The target is UPF0215 protein APE_0476.1 from Aeropyrum pernix.

Target sequence: MGCDDGRVEKLGPQAGFTAVACISWDNRLRLPLAGSLGLVRVDGVDATSVLAGLVLRLGAAGRPVLLDSLTIGGFNIVSPPGVERLTGSPVLAVYNYRPSLERLESGLRSSRLPLAGVRARVLSLVEEAAEASTPHGPVYLVAWGLEASEARRLVLETQVYGRKPEPVRIAHYTASEASEALRRV

Starting nanobody, numbered sequentially along the chain: QWQLVESGGGLVQAGGSLRLSCTASGFTFGDVEAGWYRQTAGNEREWVAFIFPFGVTKYADSVKGRFTISRDNAKNTVYLQMNSLKPEDTAVYYCATSIFFDDLEKGVADYWGQGTPVTVSS

The predicted pose of the binder on its target:
Amino acid sequence: MGCDDGRVEKLGPQAGFTAVACISWDNRLRLPLAGSLGLVRVDGVDATSVLAGLVLRLGAAGRPVLLDSLTIGGFNIVSPPGVERLTGSPVLAVYNYRPSLERLESGLRSSRLPLAGVRARVLSLVEEAAEASTPHGPVYLVAWGLEASEARRLVLETQVYGRKPEPVRIAHYTASEASEALRRV
Amino acid sequence: QWQLVESGGGLVQAGGSLRLSCTASGFTFGDVEAGWYRQTAGNEREWVAFIFPFGVTKYADSVKGRFTISRDNAKNTVYLQMNSLKPEDTAVYYCATSIFFDDLEKGVADYWGQGTPVTVSS
């Protein structure tokens, strides 16, 4: 399955929150099956628990969770071991470009996350990102609870239009539309 | 600024009960893992009980059936109800929290309280 937040560009009446969506995916049919929605606090500490709740609501416990970043809602951290502990699901973050550790560290410092140990653990996971070739170009993988060959297989099974896994792309659009609708209310 | 403030420790006779409290400020306990560790002199901190998001709880074998962890999100407080206390339960008890949820049973937490001493006399 794939999860992502909406675009964090404009702050409306619900400033400090953005939507997050998870989309279940059928690898054999290469189609989305279902989705769930929630809210995360921009630069908060709730991303792991909210994302875990969305996974459980979809009945997807134990199935791999695909992301395009370990941070959502600004610099709200998704902990791969946290997601695995809460849901039994392994986690795979699929970056389109090798992440900049300098920009990530700077963003984490400027957020309200005061815990240097947590920042260091996130940076260490991202530093270990492994390049994998795909028909759509290279991706950079951060895997937790997955072997490298399984991680590559999941990317290949879920790519449709580009390097981003399709359930993650659909999740981004779903969350972006939900965030926009909430801003108008 | 994040803070964890423990209370409720003290001296109690074996077989007695105590209730420890830990109140958080600067973040919401309901969004993270929280729990209790304890430490005797010269030893590493050992985990006692954890409470996770969604209300799932976990206990060390040595306290299972005697201790109950709970959380009151309205008060942003985690409790440890300690019943049937034994002299071996004597320790400094630490409230702790984890955003990252890793290696909790090995005493790895993201933030710690100052500790509250508990003495169980025979």

All structures and effects on binding are computed with a model, not measured.

Round 1. What does V32M+F100W+L104W do to the starting nanobody?

Result: It probably underperforms in silico, and the start remains the parent sequence. In CDR3, W100 keeps the backbone hydrogen bond to target S79 but trades contact with target I77 for P80. W104 reaches target R85, while M32 in CDR1 only grazes the surface. Binder D102 loses its salt bridge to target R121, although binder D31 gains one to target R41. The bulkier side chains may shift the loops, but no single edit can be blamed.

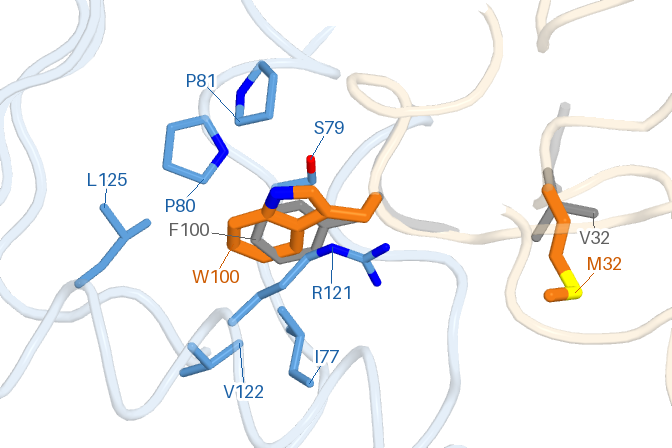
F100W and V32M near target I77, S79, P80 and R121, with old side chains gray, new ones orange and target residues blue. Each close-up shows one of several predicted models, with close polar atoms joined by dashes; the description keeps to bonds found in a majority of the models.

Round 2. How does the binder fare with K58D+F101D+L104D?

Result: It is far inferior by the score, and the edits are dropped. Of the three original residues, only F101 in CDR3 has steady contacts, against target T48 and G82. The variant cannot be placed reliably on the target, so the cost of swapping that ring for a charge is a plausible cause only.

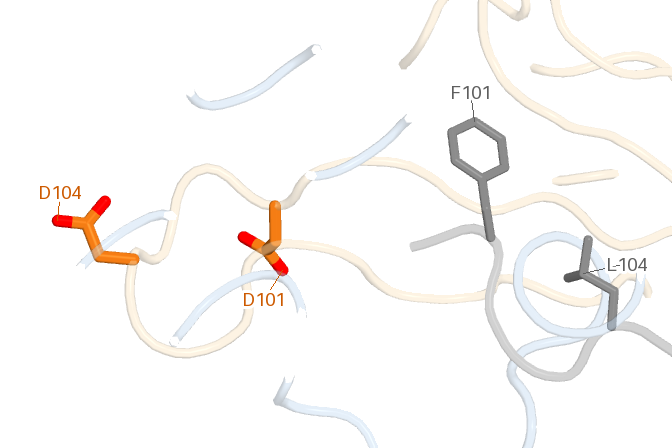
F101D and L104D, with the old binder laid onto the new pose and no target residue close enough to draw.

Round 3. What comes of F52E+L104F+V108D?

Result: This combination outperforms the parent sequence in silico and replaces it. In CDR2, E52 lies against target R85 and L86 as the phenylalanine did, and adds a salt bridge to R85. In CDR3, F104 and D108 merely brush target R85 and R121, respectively. The new charge pair may help, but its share of the gain is not isolated.

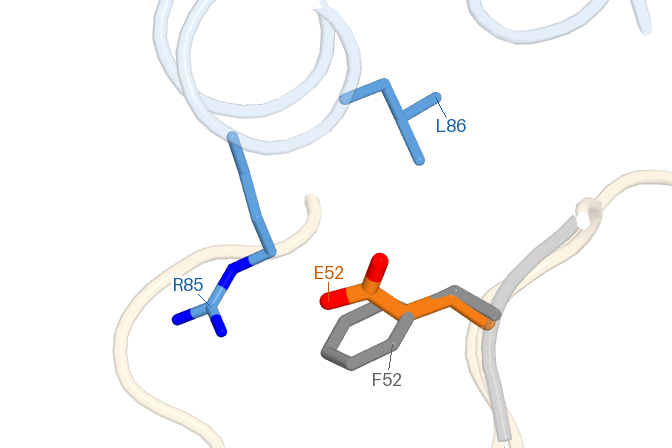
F52E beside target R85 and L86.

Round 4. Does D31H in CDR1 change anything?

Result: The edit is predicted to be tolerated, with no real gain, and is not kept. Binder D31 sits close to another negative charge, target D46. Histidine removes that pairing and hydrogen bonds to target S49, but binder E52 and F101 lose contact with target L86 and T48, respectively. These changes may cancel.

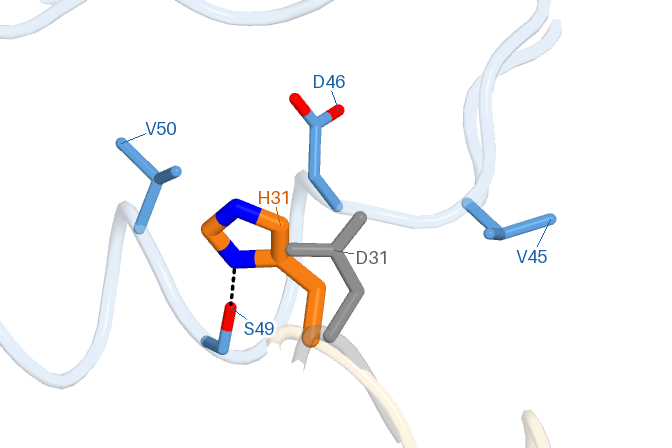
D31H among target V45, D46, S49 and V50.

Round 5. What about D31Y at the same position?

Result: By the score it is level with the parent sequence, which stays. The tyrosine rests on target D46 and V50, while binder F101 again loses target T48. Two replacements now remove the like charges without benefit, suggesting that this repulsion costs little.

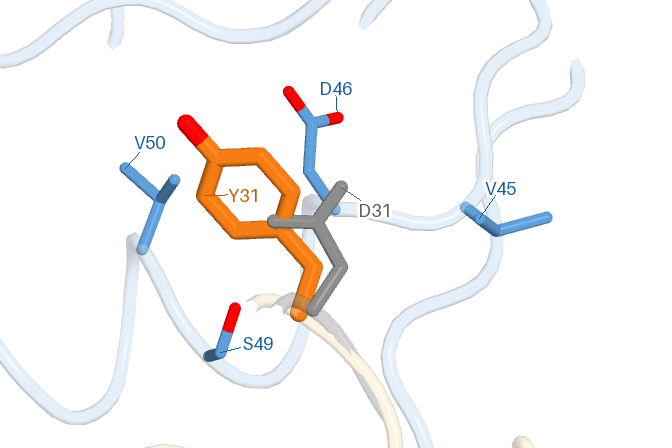
D31Y among target V45, D46, S49 and V50.

Round 6. What is the effect of P53Y+F101Q?

Result: The pair is predicted to be damaging and is discarded. In CDR2, Y53 adds target T48 and L86 to the proline's contact with S49. Q101 makes a backbone hydrogen bond to target R85 but gives up the ring's packing against T48, G82 and L86. Binder F100 also loses its hydrogen bond to target S79. A polar amide may suit this patch poorly, or the tyrosine may displace CDR3.

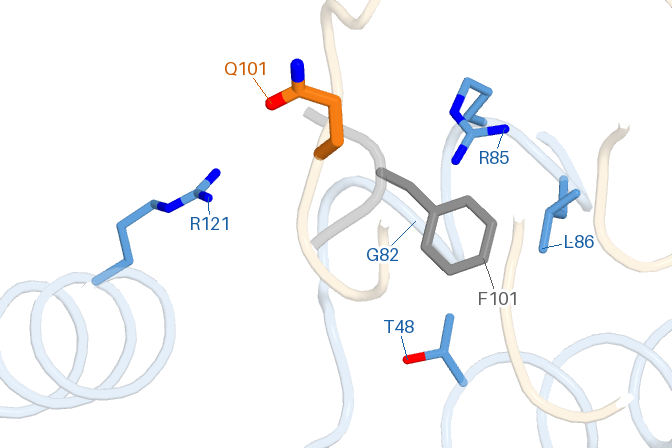
F101Q with target T48, G82, R85, L86 and R121.

Round 7. How does F101L fare alone?

Result: It performs about as well in silico as the parent sequence, so F101 stays. Leucine still meets target T48 and forms a backbone hydrogen bond to R85, though it no longer reaches G82 or L86. A smaller hydrophobic side chain apparently suffices here.

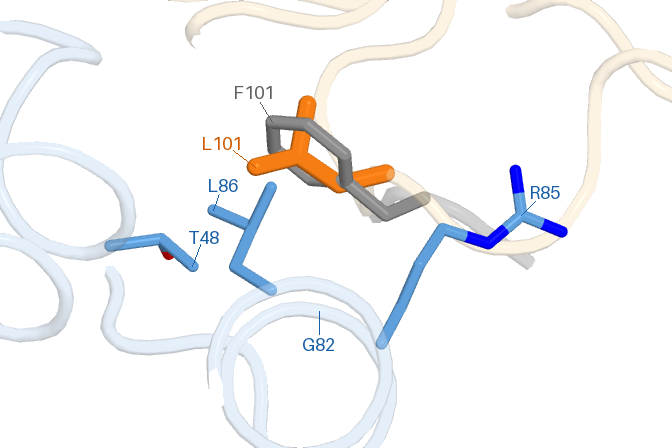
F101L with target T48, G82, R85 and L86.

Round 8. What happens next door with F100M?

Result: The variant is superior by the score and becomes the parent sequence. Methionine keeps the backbone hydrogen bond to target S79 and the packing against helix residues V118, R121 and V122, while losing P81 and L125. Its flexible chain may settle into this largely hydrophobic site more easily than a rigid ring, but the contacts alone do not explain the gain.

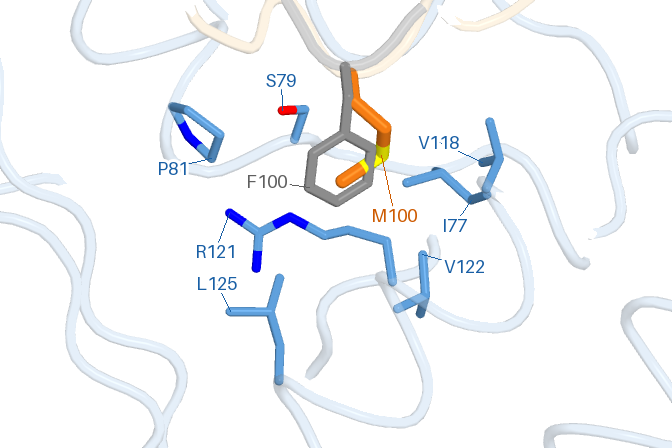
F100M amid target S79, P81, V118, R121, V122 and L125.

Round 9. Where does E52L+F104L lead?

Result: These edits are predicted to be advantageous, and both carry forward. L52 gives up the salt bridge to target R85 but still lies against R85 and L86, where leucine could suit the arginine's aliphatic stem and its nonpolar neighbor. Binder position 104 returns to its original leucine, with no steady contact. Elsewhere, binder D31 gains a hydrogen bond to target S49, and binder M100 reaches target I77. The salt bridge appears dispensable, though neither edit can take sole credit.

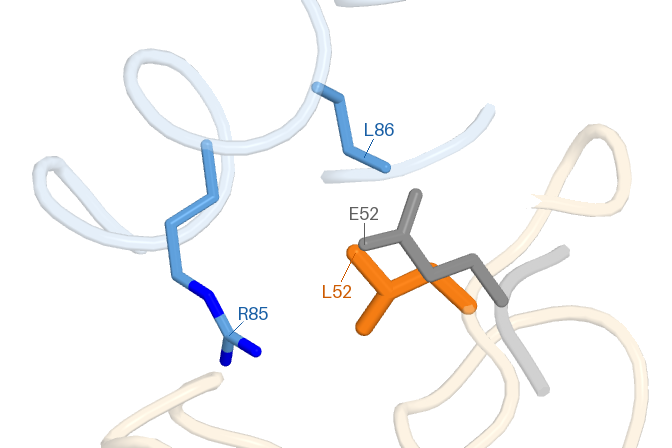
E52L beside target R85 and L86.

Round 10. What does I99F do in CDR3?

Result: The edit is neutral by the score and is not adopted. Isoleucine touches target V45, and phenylalanine extends to L115 and V118 as well. Covering more of this hydrophobic surface brings no predicted benefit, for reasons the contacts do not reveal.

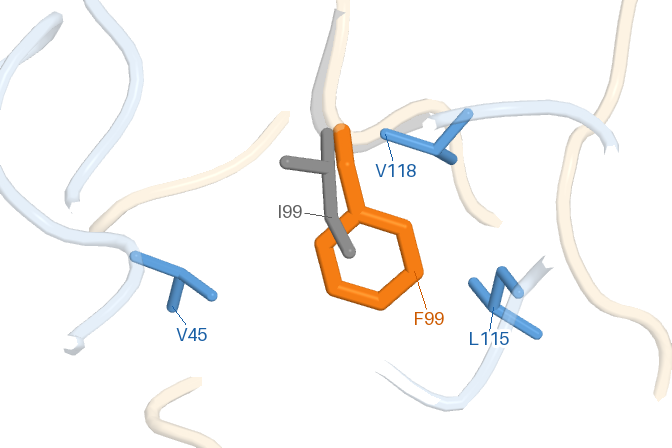
I99F with target V45, L115 and V118.

Round 11. How does the design respond to P53K?

Result: It underperforms severely in silico, and the proline is retained. Binder P53 sits against target S49 and L86, whereas the lysine variant yields no trustworthy binding arrangement. Proline may hold CDR2 in shape, or a long, charged side chain may fit badly here.

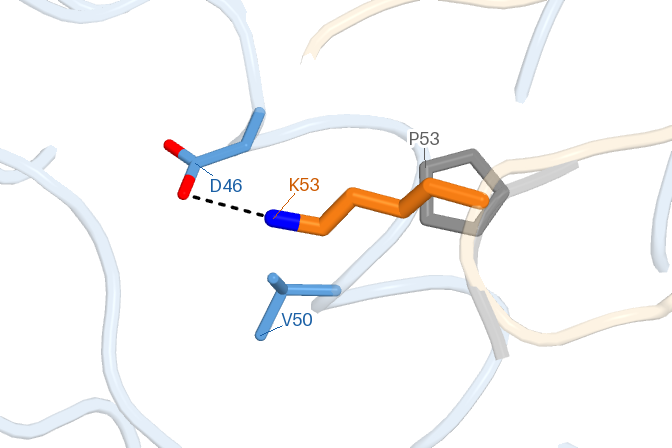
P53K near target D46 and V50, with the old binder laid onto the new pose.

Round 12. What follows from L52N+F54M+F101G?

Result: The set is predicted to be highly damaging, leaving the parent sequence unchanged. N52 keeps target L86 but loses R85. M54 touches only target A52, where the CDR2 phenylalanine also covered G53, L56 and L86. G101 retains the backbone hydrogen bond to target R85 but has no side chain to pack. The combined loss of hydrophobic cover on the target's helices is a likely cause.

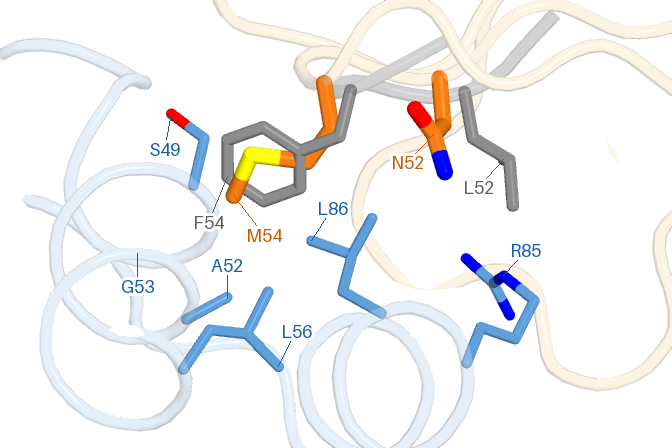
F54M and L52N with target A52, G53, L56, R85 and L86.

Round 13. How does V32Y+I99E+M100F compare with the parent sequence?

Result: By the score it is far inferior, and it is set aside. Binder V32 and I99 both lean on target V45 in the parent sequence, and the variant's placement is too uncertain to read. Since earlier designs accommodate F100, suspicion falls on the added bulk or charge beside that nonpolar valine.

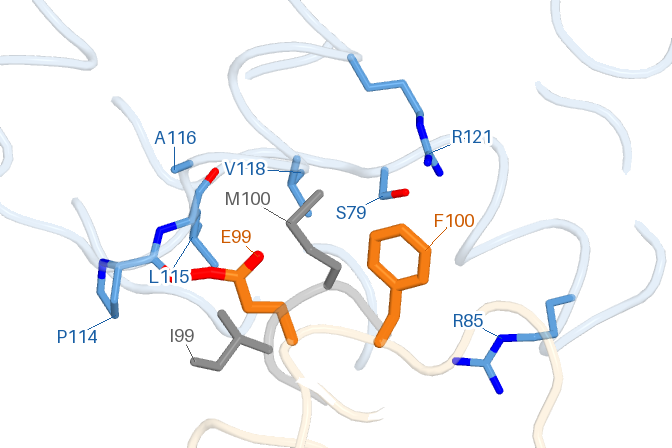
M100F and I99E near target S79, L115, V118 and R121, with the old binder laid onto the new pose.

Round 14. What does E33A in CDR1 bring?

Result: It slightly outperforms the parent sequence in silico and is kept. Binder E33 forms a salt bridge with target R85, while alanine makes no steady contact. That arginine instead pairs with binder E105 and packs against binder L104, so removing the glutamate may free it to engage CDR3.

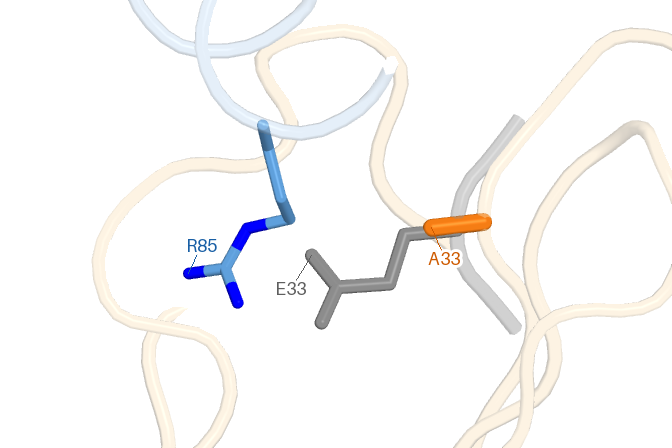
E33A beside target R85.

Round 15. What does M100F do by itself in this background?

Result: The reversal is predicted to be tolerated, with no clear difference, so M100 stays. Phenylalanine keeps the backbone hydrogen bond to target S79, adds I77, P81 and L125, and loses V118. Methionine's advantage in round 8 may therefore depend on the surrounding sequence.

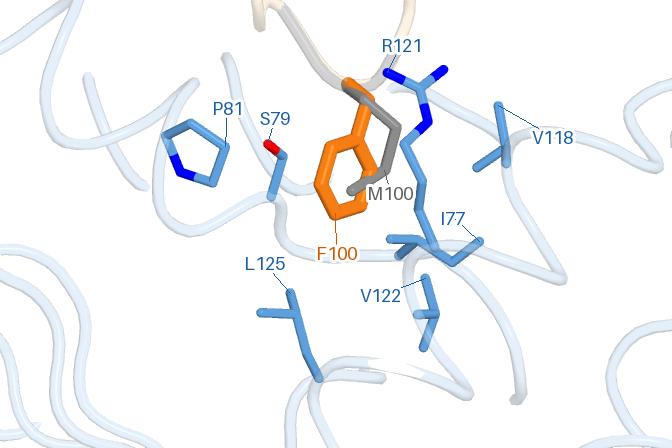
M100F amid target I77, S79, P81, V118 and L125.

The best design carries E33A+F52L+F100M+V108D relative to the start. It is far superior to the start by the score, and its interface is predicted with confidence.

Final sequence: QWQLVESGGGLVQAGGSLRLSCTASGFTFGDVAAGWYRQTAGNEREWVAFILPFGVTKYADSVKGRFTISRDNAKNTVYLQMNSLKPEDTAVYYCATSIMFDDLEKGDADYWGQGTPVTVSS

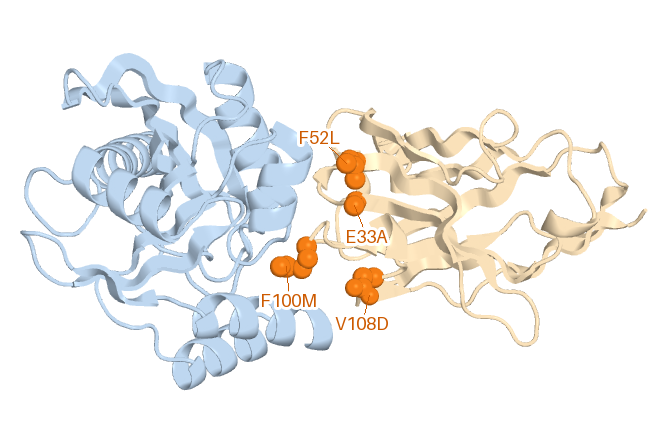
The final complex, with the target pale blue, the binder pale orange and side chains that differ from the start as orange spheres.

What does this target want from a binder?

The predictions favor hydrophobic packing from CDR2 and CDR3, supported by backbone hydrogen bonds from binder positions 100 and 101 to target S79 and R85. Methionine or phenylalanine suits position 100, against target R121 and V122, and phenylalanine or leucine suits 101, beside target T48. The favored CDR2 has L52 and P53 around target L86, and F54 over target A52, G53 and L56. Nonpolar residues at binder 32 and 99 cover target V45, while binder D102 and E105 pair with target R121 and R85, respectively. Binder position 31 is permissive, and alanine is slightly preferred to glutamate at 33.

The clearest single edit to avoid is P53K. The predictions also disfavor combinations that put a polar residue or glycine at 101, thin the CDR2 packing, or bring bulk and charge to 32 and 99, and probably the one containing W100, though those edits are never tested alone. An extra contact or salt bridge does not by itself ensure better predicted binding.